# Editing an antibody Fv against a glucose transporter EIIB domain

A glutamate in a short, acidic helix of the target lay at the heart of this site, flanked by arginines from the starting antibody. The target was the EIIB type-1 domain of the glucose-specific PTS EIIBCA component from Corynebacterium glutamicum.

Target sequence: MASKLTTTSQHILENLGGPDNITSMTHCATRLRFQVKDQSIVDQQEIDSDPSVLGVVPQGSTGMQVVMGGSVANYYQEILKLDGMKHFA

Starting Fv: VH: EVQLLESGGGLVQPGGSLRLSCAASGFTFSKYRMSWVRQAPGKGLEWVSSILYNGSSTYYADSVKGRFTISRDNSKNTLYLQMNSLRAEDTAVYYCARNGGGSDDGPSPSDVWGQGTTVTVSS VL: QAVLTQPASLSASPGASASLTCTLRSGINVGDYHIYWYQQKPGSPPQYLLRYRSDSKKQQGSGVPSRFSGSKDASANAGILLISGLQSEDEADYYCMIRDYGYRVFGGGTKLTVL

Here is the predicted structure of the unmutated complex.
């Protein structure tokens, strides 16, 4: 049984286009900050549909921010554990 | 012009199998989530299955899980639905649908629909 | 218990308003979801109308007249599609839908008759 933290983290990564679409990942106090290879495969509406997600904001041609609020560090750490993401640490 | 064209429907006995195809044109197929949605005669819409742009994840309605398999061949711009162990309640028009793109301003996730292919499961 | 429940039919006069409801089952809260609305005319695939989560998180489908709008009734746990200034062309089946972690659930649909 996957936790809500794990389920939301998997859902975010999948709808960013999976690990192969991610070129970098950081976070600030409230936002996950991604650079992606191809913004056009990011399903922003699917990510925004999660009650834990407060917003999805594209930045330039390759940036994608996912607004998580105060729990962002927990989501960042959980995403780093997912297959294909461990090397971004 | 963006088009989706389903094929492979027909009459089949309960317990039989069919494979539906959906040929895509007019857009970059490999960038989109694709879905199957069905509609039984005189009934409402029922989402059946979805598959991510590269095939890495698949989702199924409980009513078809274990019996239906969604797949895609991005080199042929084609979406598939393998339907096994068919039952009378699977009788429906099956629509292929493209989910909306990555823009926050985009339409619903099912923004392009085919005209459907009819599956009839009857003894 | 169905996840989304819609009345099977509704009738209204031209020029009047129709209020179509989409009730979520107990155990889930309408406040947590975008409610998507679709129109389907006989012999055609459905067409997207709009989505509504809140007044700050909503979107009108391209080319959809402003007389179509979404809202919610929190006390009834329901999404609402309001169609004002009804025209004969609005006679159609209307479906609501919600997303849940890659899954989709449609309501049973409402047949709107304009007479």
């Amino acid at each position: 049984m996957a936790s809500k933290l794990t389920t939301t983290s998997q859902h975010i990564l999948e709808n960013l286009g999976g690990p192969d679409n991610i070129t970098s990942m950081t976070h600030c106090a409230t936002r996950l900050r991604f650079q992606v290879k191809d913004q056009s495969i990011v399903d922003q509406q699917e990510i925004d549909s999660d009650p834990s997600v407060l917003g999805v904001v594209p930045q330039g041609s390759t940036g994608m921010q996912v607004v998580m609020g105060g729990s962002v560090a927990n989501y960042y750490q959980e995403i780093l554990k997912l297959d294909g993401m461990k090397h971004f640490a | 012009e963006v088009q989706l064209l389903e094929s492979g429907g027909g009459l089949v006995q309960p317990g039989g199998s069919l494979r539906l195809s959906c040929a895509a044109s007019g857009f970059t197929f490999s960038k989109y989530r694709m879905s199957w949605v069905r509609q039984a005669p005189g009934k409402g819409l029922e989402w059946v299955s979805s598959i991510l742009y590269n095939g890495s994840s698949t989702y199924y309605a409980d009513s078809v899980k274990g019996r239906f398999t969604i797949s895609r061949d991005n080199s042929k711009n084609t979406l598939y639905l393998q339907m096994n162990s068919l039952r009378a309640e699977d009788t429906a028009v099956y629509y292929c649908a493209r989910n909306g793109g990555g823009s926050d301003d985009g339409p619903s996730p099912s923004d392009v629909w085919g005209q459907g292919t009819t599956v009839t499961v009857s003894s | 218990q169905a996840v989304l429940t819609q009345p099977a039919s509704l009738s209204a006069s031209p020029g009047a308003s129709a209020s179509l409801t989409c009730t979520l089952r107990s155990g889930i809260n309408v406040g947590d979801y975008h409610i998507y609305w679709y129109q389907q005319k006989p012999g055609s695939p459905p067409q997207y109308l709009l989505r509504y989560r809140s007044d700050s998180k909503k979107q009108q489908g391209s080319g959809v007249p402003s007389r179509f709008s979404g809202s919610k009734d929190a006390s009834a746990n329901a999404g609402i599609l309001l169609i004002s200034g009804l025209q004969s062309e609005d006679e159609a089946d209307y479906y609501c839908m919600i997303r849940d972690y890659g899954y989709r659930v449609f309501g049973g649909g409402t047949k709107l008759t304009v007479l």

Every structure and binding effect described here was predicted by computation, not measured. Numbering is sequential along each chain; binder residues carry VH or VL, and unprefixed residues are the target's.

Initially, VL Arg99 and VL Arg104 formed salt bridges with that glutamate, Glu46, while VL Lys57 paired with Asp48 and VH Arg33 with Asp43.

## Variant 1

The CDR-H3 edits VH p.Ser103Gly and VH p.Pro107Thr scored far below the starting design. The serine had only grazed Gln44 and the proline had made no lasting contact, yet no reliable binding mode emerged. Both edits may have loosened the loop.

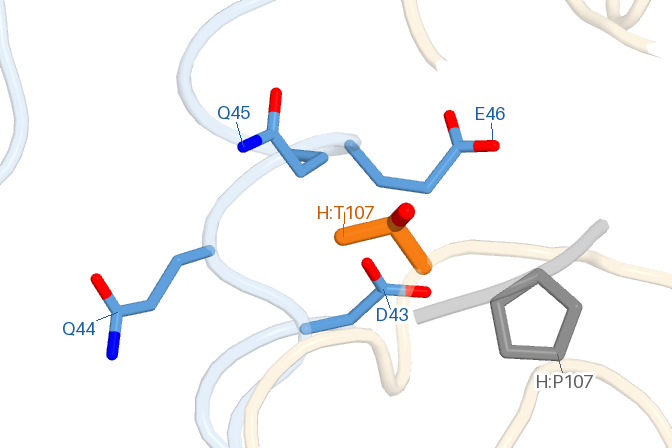
VH p.Pro107Thr near Asp43 to Glu46, with the old binder overlaid on the new pose, the old side chain gray, the new orange and target residues blue. Each close-up shows one of several predicted models, with close polar atoms joined by dashes; the discussion ignores those that don't recur across predictions.

## Variant 2

VH p.Pro109Ile, in CDR-H3, was predicted to improve binding and became the current lead. Neither residue touched the target consistently. Hydrogen bonds appeared elsewhere, between the VH Gly102 and Ser40 backbones and from VL Arg53 to the Pro51 backbone, so removing the proline perhaps let the loop settle differently.

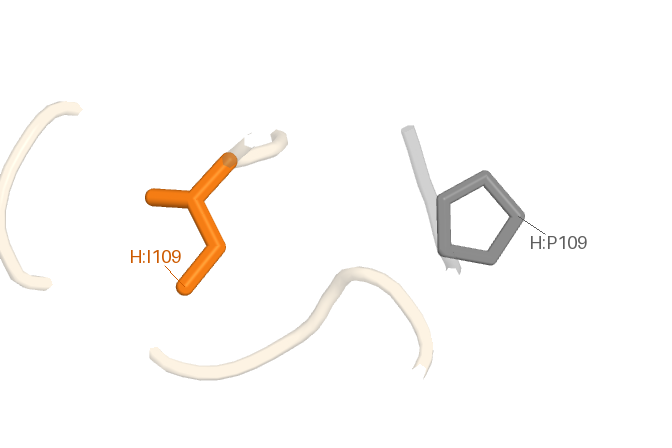
VH p.Pro109Ile, with the old binder overlaid on the new pose and no target residue near enough to draw.

## Variant 3

Combining VH p.Ser103His with the framework edit VL p.Arg51His left expected affinity about unchanged, and the current lead stayed. VH His103 rested against Ser40 and bonded to its backbone, while VL His51 only brushed Gln45, where the arginine had packed. Gains and losses may have cancelled.

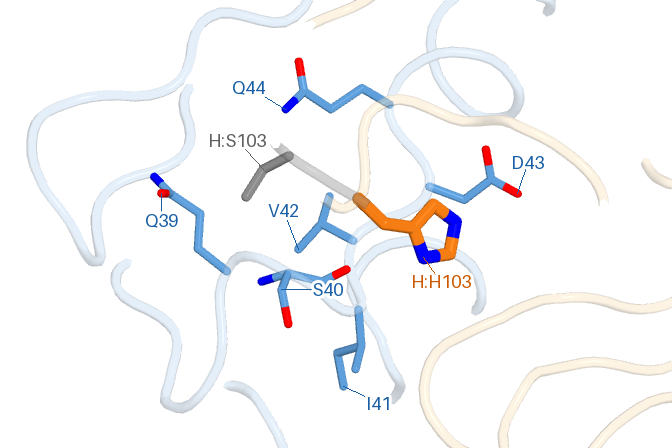
VH p.Ser103His beside target residues Gln39 to Gln44.

## Variant 4

VH p.Gly100Thr in CDR-H3 and VL p.Arg99Lys in CDR-L3 scored about level with the current lead and were not kept. The lysine preserved the Glu46 salt bridge and Ser49 packing but lacked the arginine's hydrogen bond to Gln45. The threonine bonded to Gln45 instead, possibly compensating.

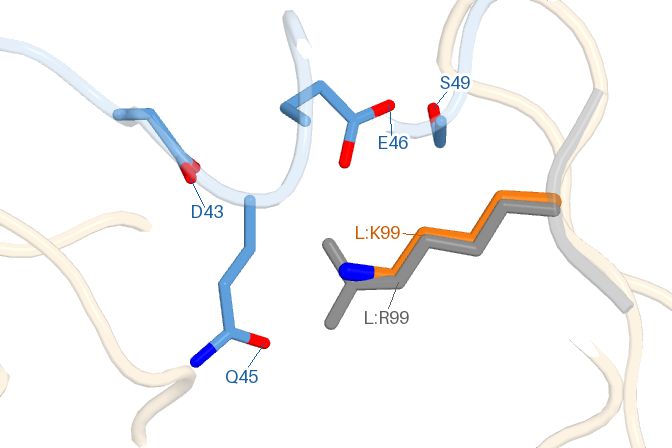
VL p.Arg99Lys with Asp43, Gln45, Glu46 and Ser49.

## Variant 5

VL p.Gly102Ser, in CDR-L3, was predicted to impair binding and was dropped. The glycine backbone had hydrogen-bonded to Glu46; serine merely skimmed it, along with His11, Glu14 and Asn15. VH Leu52 packing and the VH Ser57 hydrogen bond at Glu14 also vanished, suggesting that even a small side chain crowded this spot.

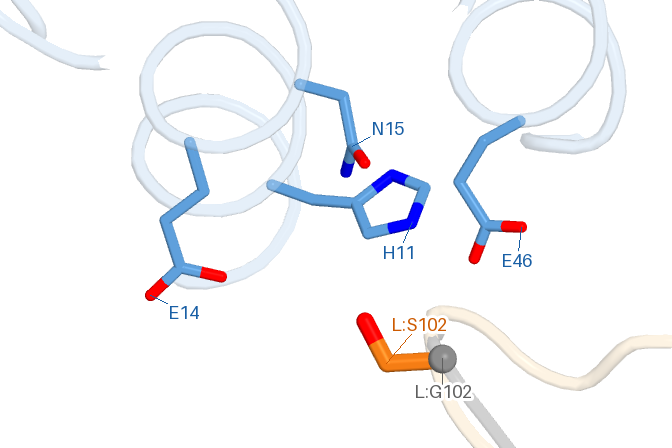
VL p.Gly102Ser among His11, Glu14, Asn15 and Glu46.

## Variant 6

With VL p.Lys57Val in CDR-L2 and VL p.Tyr101Trp in CDR-L3, the design scored far below the current lead and was discarded. The lysine had held Asp48 and the Leu54 backbone, while the tyrosine had lain against Thr7 and His11 and bonded to Thr8 and Asp50. The new complex could not be modelled reliably, leaving lost charge and added bulk both plausible causes.

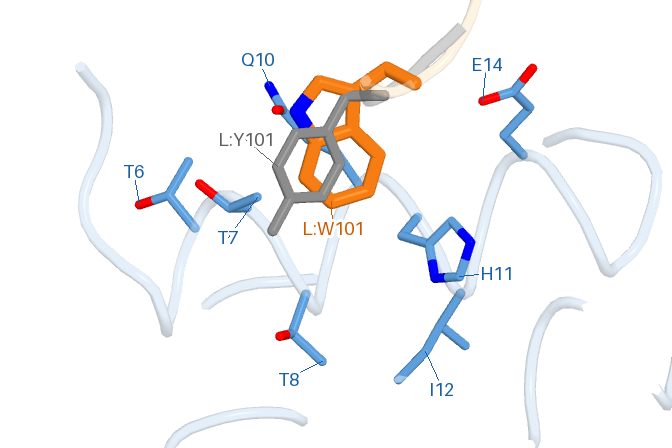
VL p.Tyr101Trp near Thr7, Thr8 and His11, with the old binder overlaid on the new pose.

## Variant 7

VL p.Lys57Leu with VL p.Arg99Thr was expected to reduce affinity sharply, so the current lead stood. Leucine touched Leu54 and threonine bonded to Ser49, but the former salt bridges from these positions to Asp48 and Glu46 were gone. Removing positive charge opposite an acidic helix probably hurt, although neither edit was tested alone.

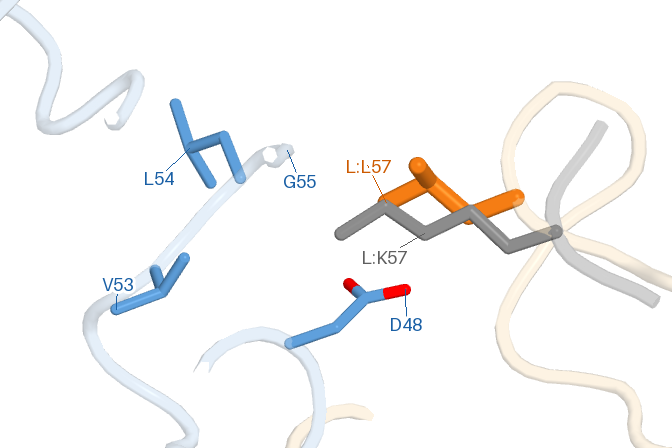
VL p.Lys57Leu with Asp48, Val53, Leu54 and Gly55.

## Variant 8

VH p.Gly100Ser scored slightly above the current lead and replaced it. A faint contact with Asp43 gave way to an equally faint one with Gln45, and the hydrogen bonds gained in variant 2 disappeared. The contacts did not explain this small gain.

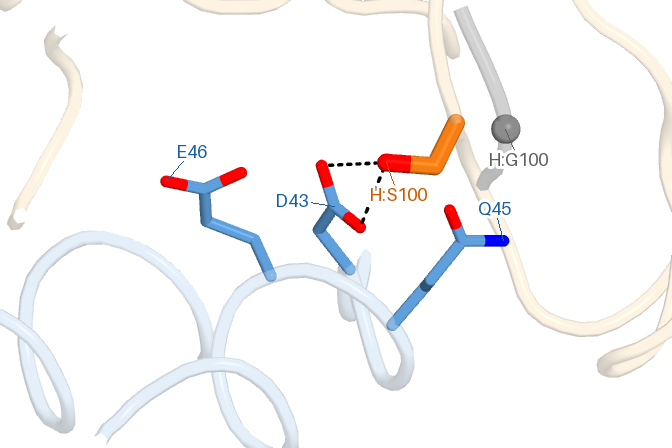
VH p.Gly100Ser near Asp43, Gln45 and Glu46.

## Variant 9

Together, VL p.Arg51His and VL p.Gly102Arg were predicted to impair binding severely and were rejected. No dependable pose remained to show what became of the Gln45 and Glu46 contacts. Since the histidine had been tolerated in variant 3 and serine had already fared poorly at VL position 102, the bulky arginine was the likelier cause.

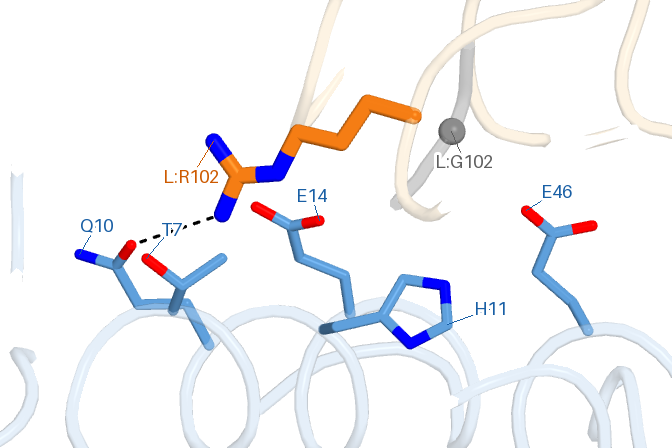
VL p.Gly102Arg with Thr7, Gln10, His11, Glu14 and Glu46.

## Variant 10

The CDR-H1 edit VH p.Arg33His was expected to reduce affinity and was set aside. Histidine kept the hydrogen bond to Asn15, but traded the Asp43 salt bridge for simple packing and no longer lay against Glu46. VH Asp104 also came close to the like-charged Asp48. Any of these changes could have contributed.

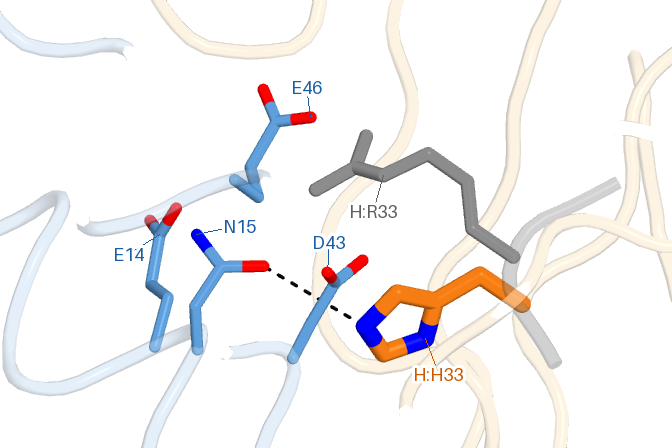
VH p.Arg33His facing Glu14, Asn15, Asp43 and Glu46.

## Variant 11

Predicted binding hardly moved with VH p.Tyr53His in CDR-H2 and the reversion VH p.Ser100Gly; neither was carried forward. Histidine still met Ile41 but lost the tyrosine's hold on Gly17. New backbone hydrogen bonds from CDR-H3 to Gln44 and Gln45 may have offset that loss.

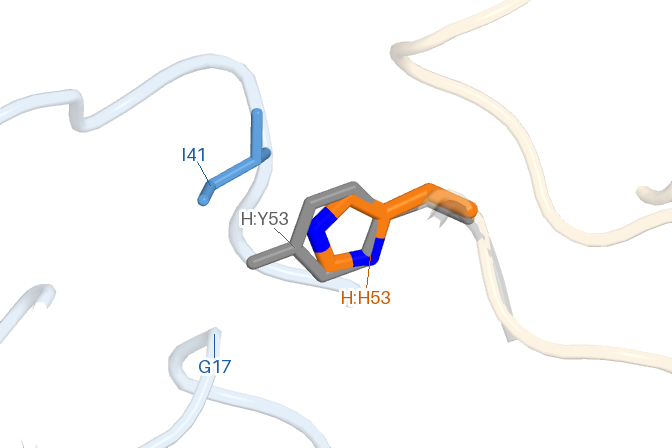
VH p.Tyr53His beside Gly17 and Ile41.

## Variant 12

VH p.Gly101Ser in CDR-H3, paired with VL p.Tyr101His, scored below the current lead, which was retained. The serine, like the glycine, made only glancing contacts. Histidine kept Thr7, His11 and Asp50 but lost Thr8, while VL Arg99 let go of Gln45 and Ser49. These losses might explain the decline, but could not be assigned to one edit.

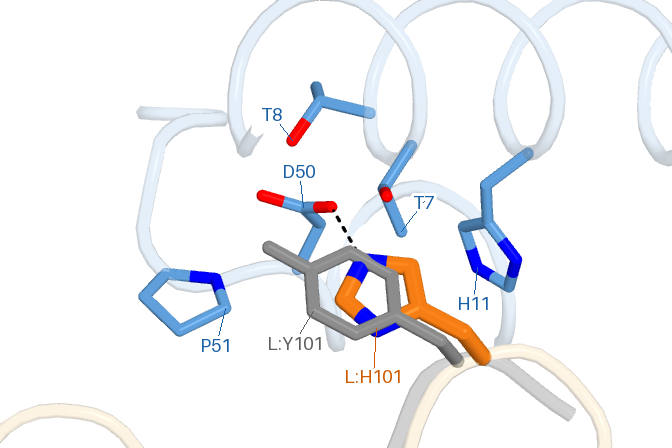
VL p.Tyr101His with Thr7, Thr8, His11, Asp50 and Pro51.

## Variant 13

VH p.Arg33Tyr and VL p.Tyr101Ser were expected to enhance affinity slightly, and both entered the current lead. VH Tyr33 lay against Glu46, as the arginine had, but gave up the bonds to Asn15 and Asp43. VL Ser101 lost Thr7 and Thr8, kept His11 and Asp50, and bonded to Lys4.

Nearby, VL Asp100 gained a salt bridge to Lys4, though it also approached the like-charged Asp50. Engaging Lys4 may have narrowly outweighed the losses, but the gain belonged to the pair.

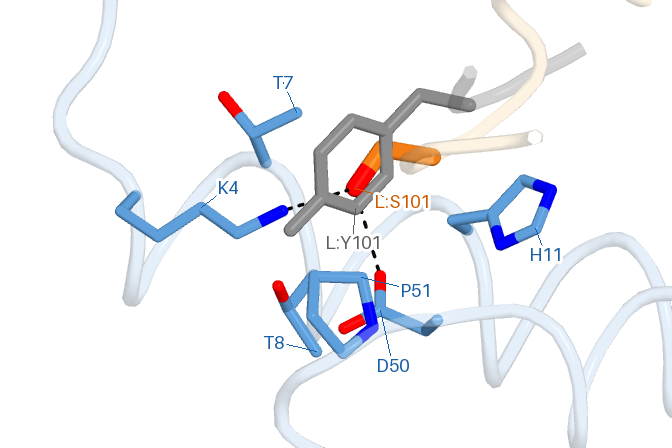
VL p.Tyr101Ser with Lys4, Thr7, Thr8, His11, Asp50 and Pro51.

## Variant 14

VH p.Asp105Gln in CDR-H3 and VL p.His34Tyr in CDR-L1 were predicted to improve binding and were kept. Where the aspartate had made no stable contact, glutamine bonded to the Val42 backbone and leaned on Gln44. Tyrosine preserved the histidine's hydrogen bond to Asp48 and added packing against Asp48 and Ser49. Closer packing and less negative charge near an acidic surface could both have helped.

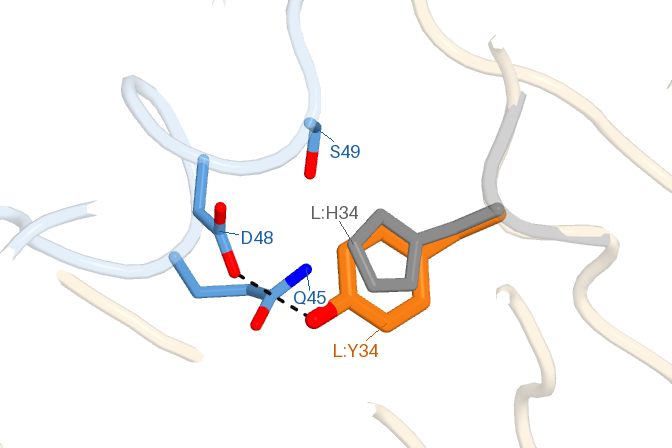
VL p.His34Tyr beside Gln45, Asp48 and Ser49.

## The final design

Variant 14 was the best overall, scoring far above the start with a confidently predicted interface. It carried p.Arg33Tyr, p.Gly100Ser, p.Asp105Gln and p.Pro109Ile in VH, and p.His34Tyr and p.Tyr101Ser in VL.

Final Fv: VH: EVQLLESGGGLVQPGGSLRLSCAASGFTFSKYYMSWVRQAPGKGLEWVSSILYNGSSTYYADSVKGRFTISRDNSKNTLYLQMNSLRAEDTAVYYCARNSGGSDQGPSISDVWGQGTTVTVSS VL: QAVLTQPASLSASPGASASLTCTLRSGINVGDYYIYWYQQKPGSPPQYLLRYRSDSKKQQGSGVPSRFSGSKDASANAGILLISGLQSEDEADYYCMIRDSGYRVFGGGTKLTVL

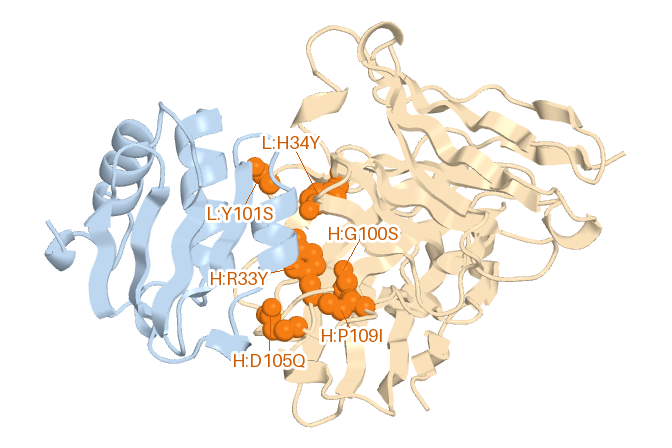
The final complex, with the target pale blue, the binder pale orange and side chains that differ from the start as orange spheres.

## What this target wants from a binder

The predictions favored positive side chains facing the acidic helix: VL Arg99 and VL Arg104 at Glu46, and VL Arg53 and VL Lys57 at Asp48. Lysine appeared tolerable at VL position 99. Aromatic rings at VH position 33 and VL position 34 packed against the same acids, though each arrived with a partner edit.

Around that core, the preferred design used neutral hydrogen-bonding groups: VH Ser57 and VH Tyr59 at Glu14, VH Ser103 and VH Gln105 at the Ser40 and Val42 backbones, and VL Ser101 at Lys4 and Asp50. In CDR-H3, VH Ile109 and, slightly, VH Ser100 were favored despite little direct contact.

The predictions argued against adding a side chain at VL Gly102 and against histidine at VH position 33. On the weaker evidence of paired edits, they also disfavored neutral replacements for VL Lys57 and VL Arg99, tryptophan or histidine at VL position 101, and combining VH p.Ser103Gly with VH p.Pro107Thr.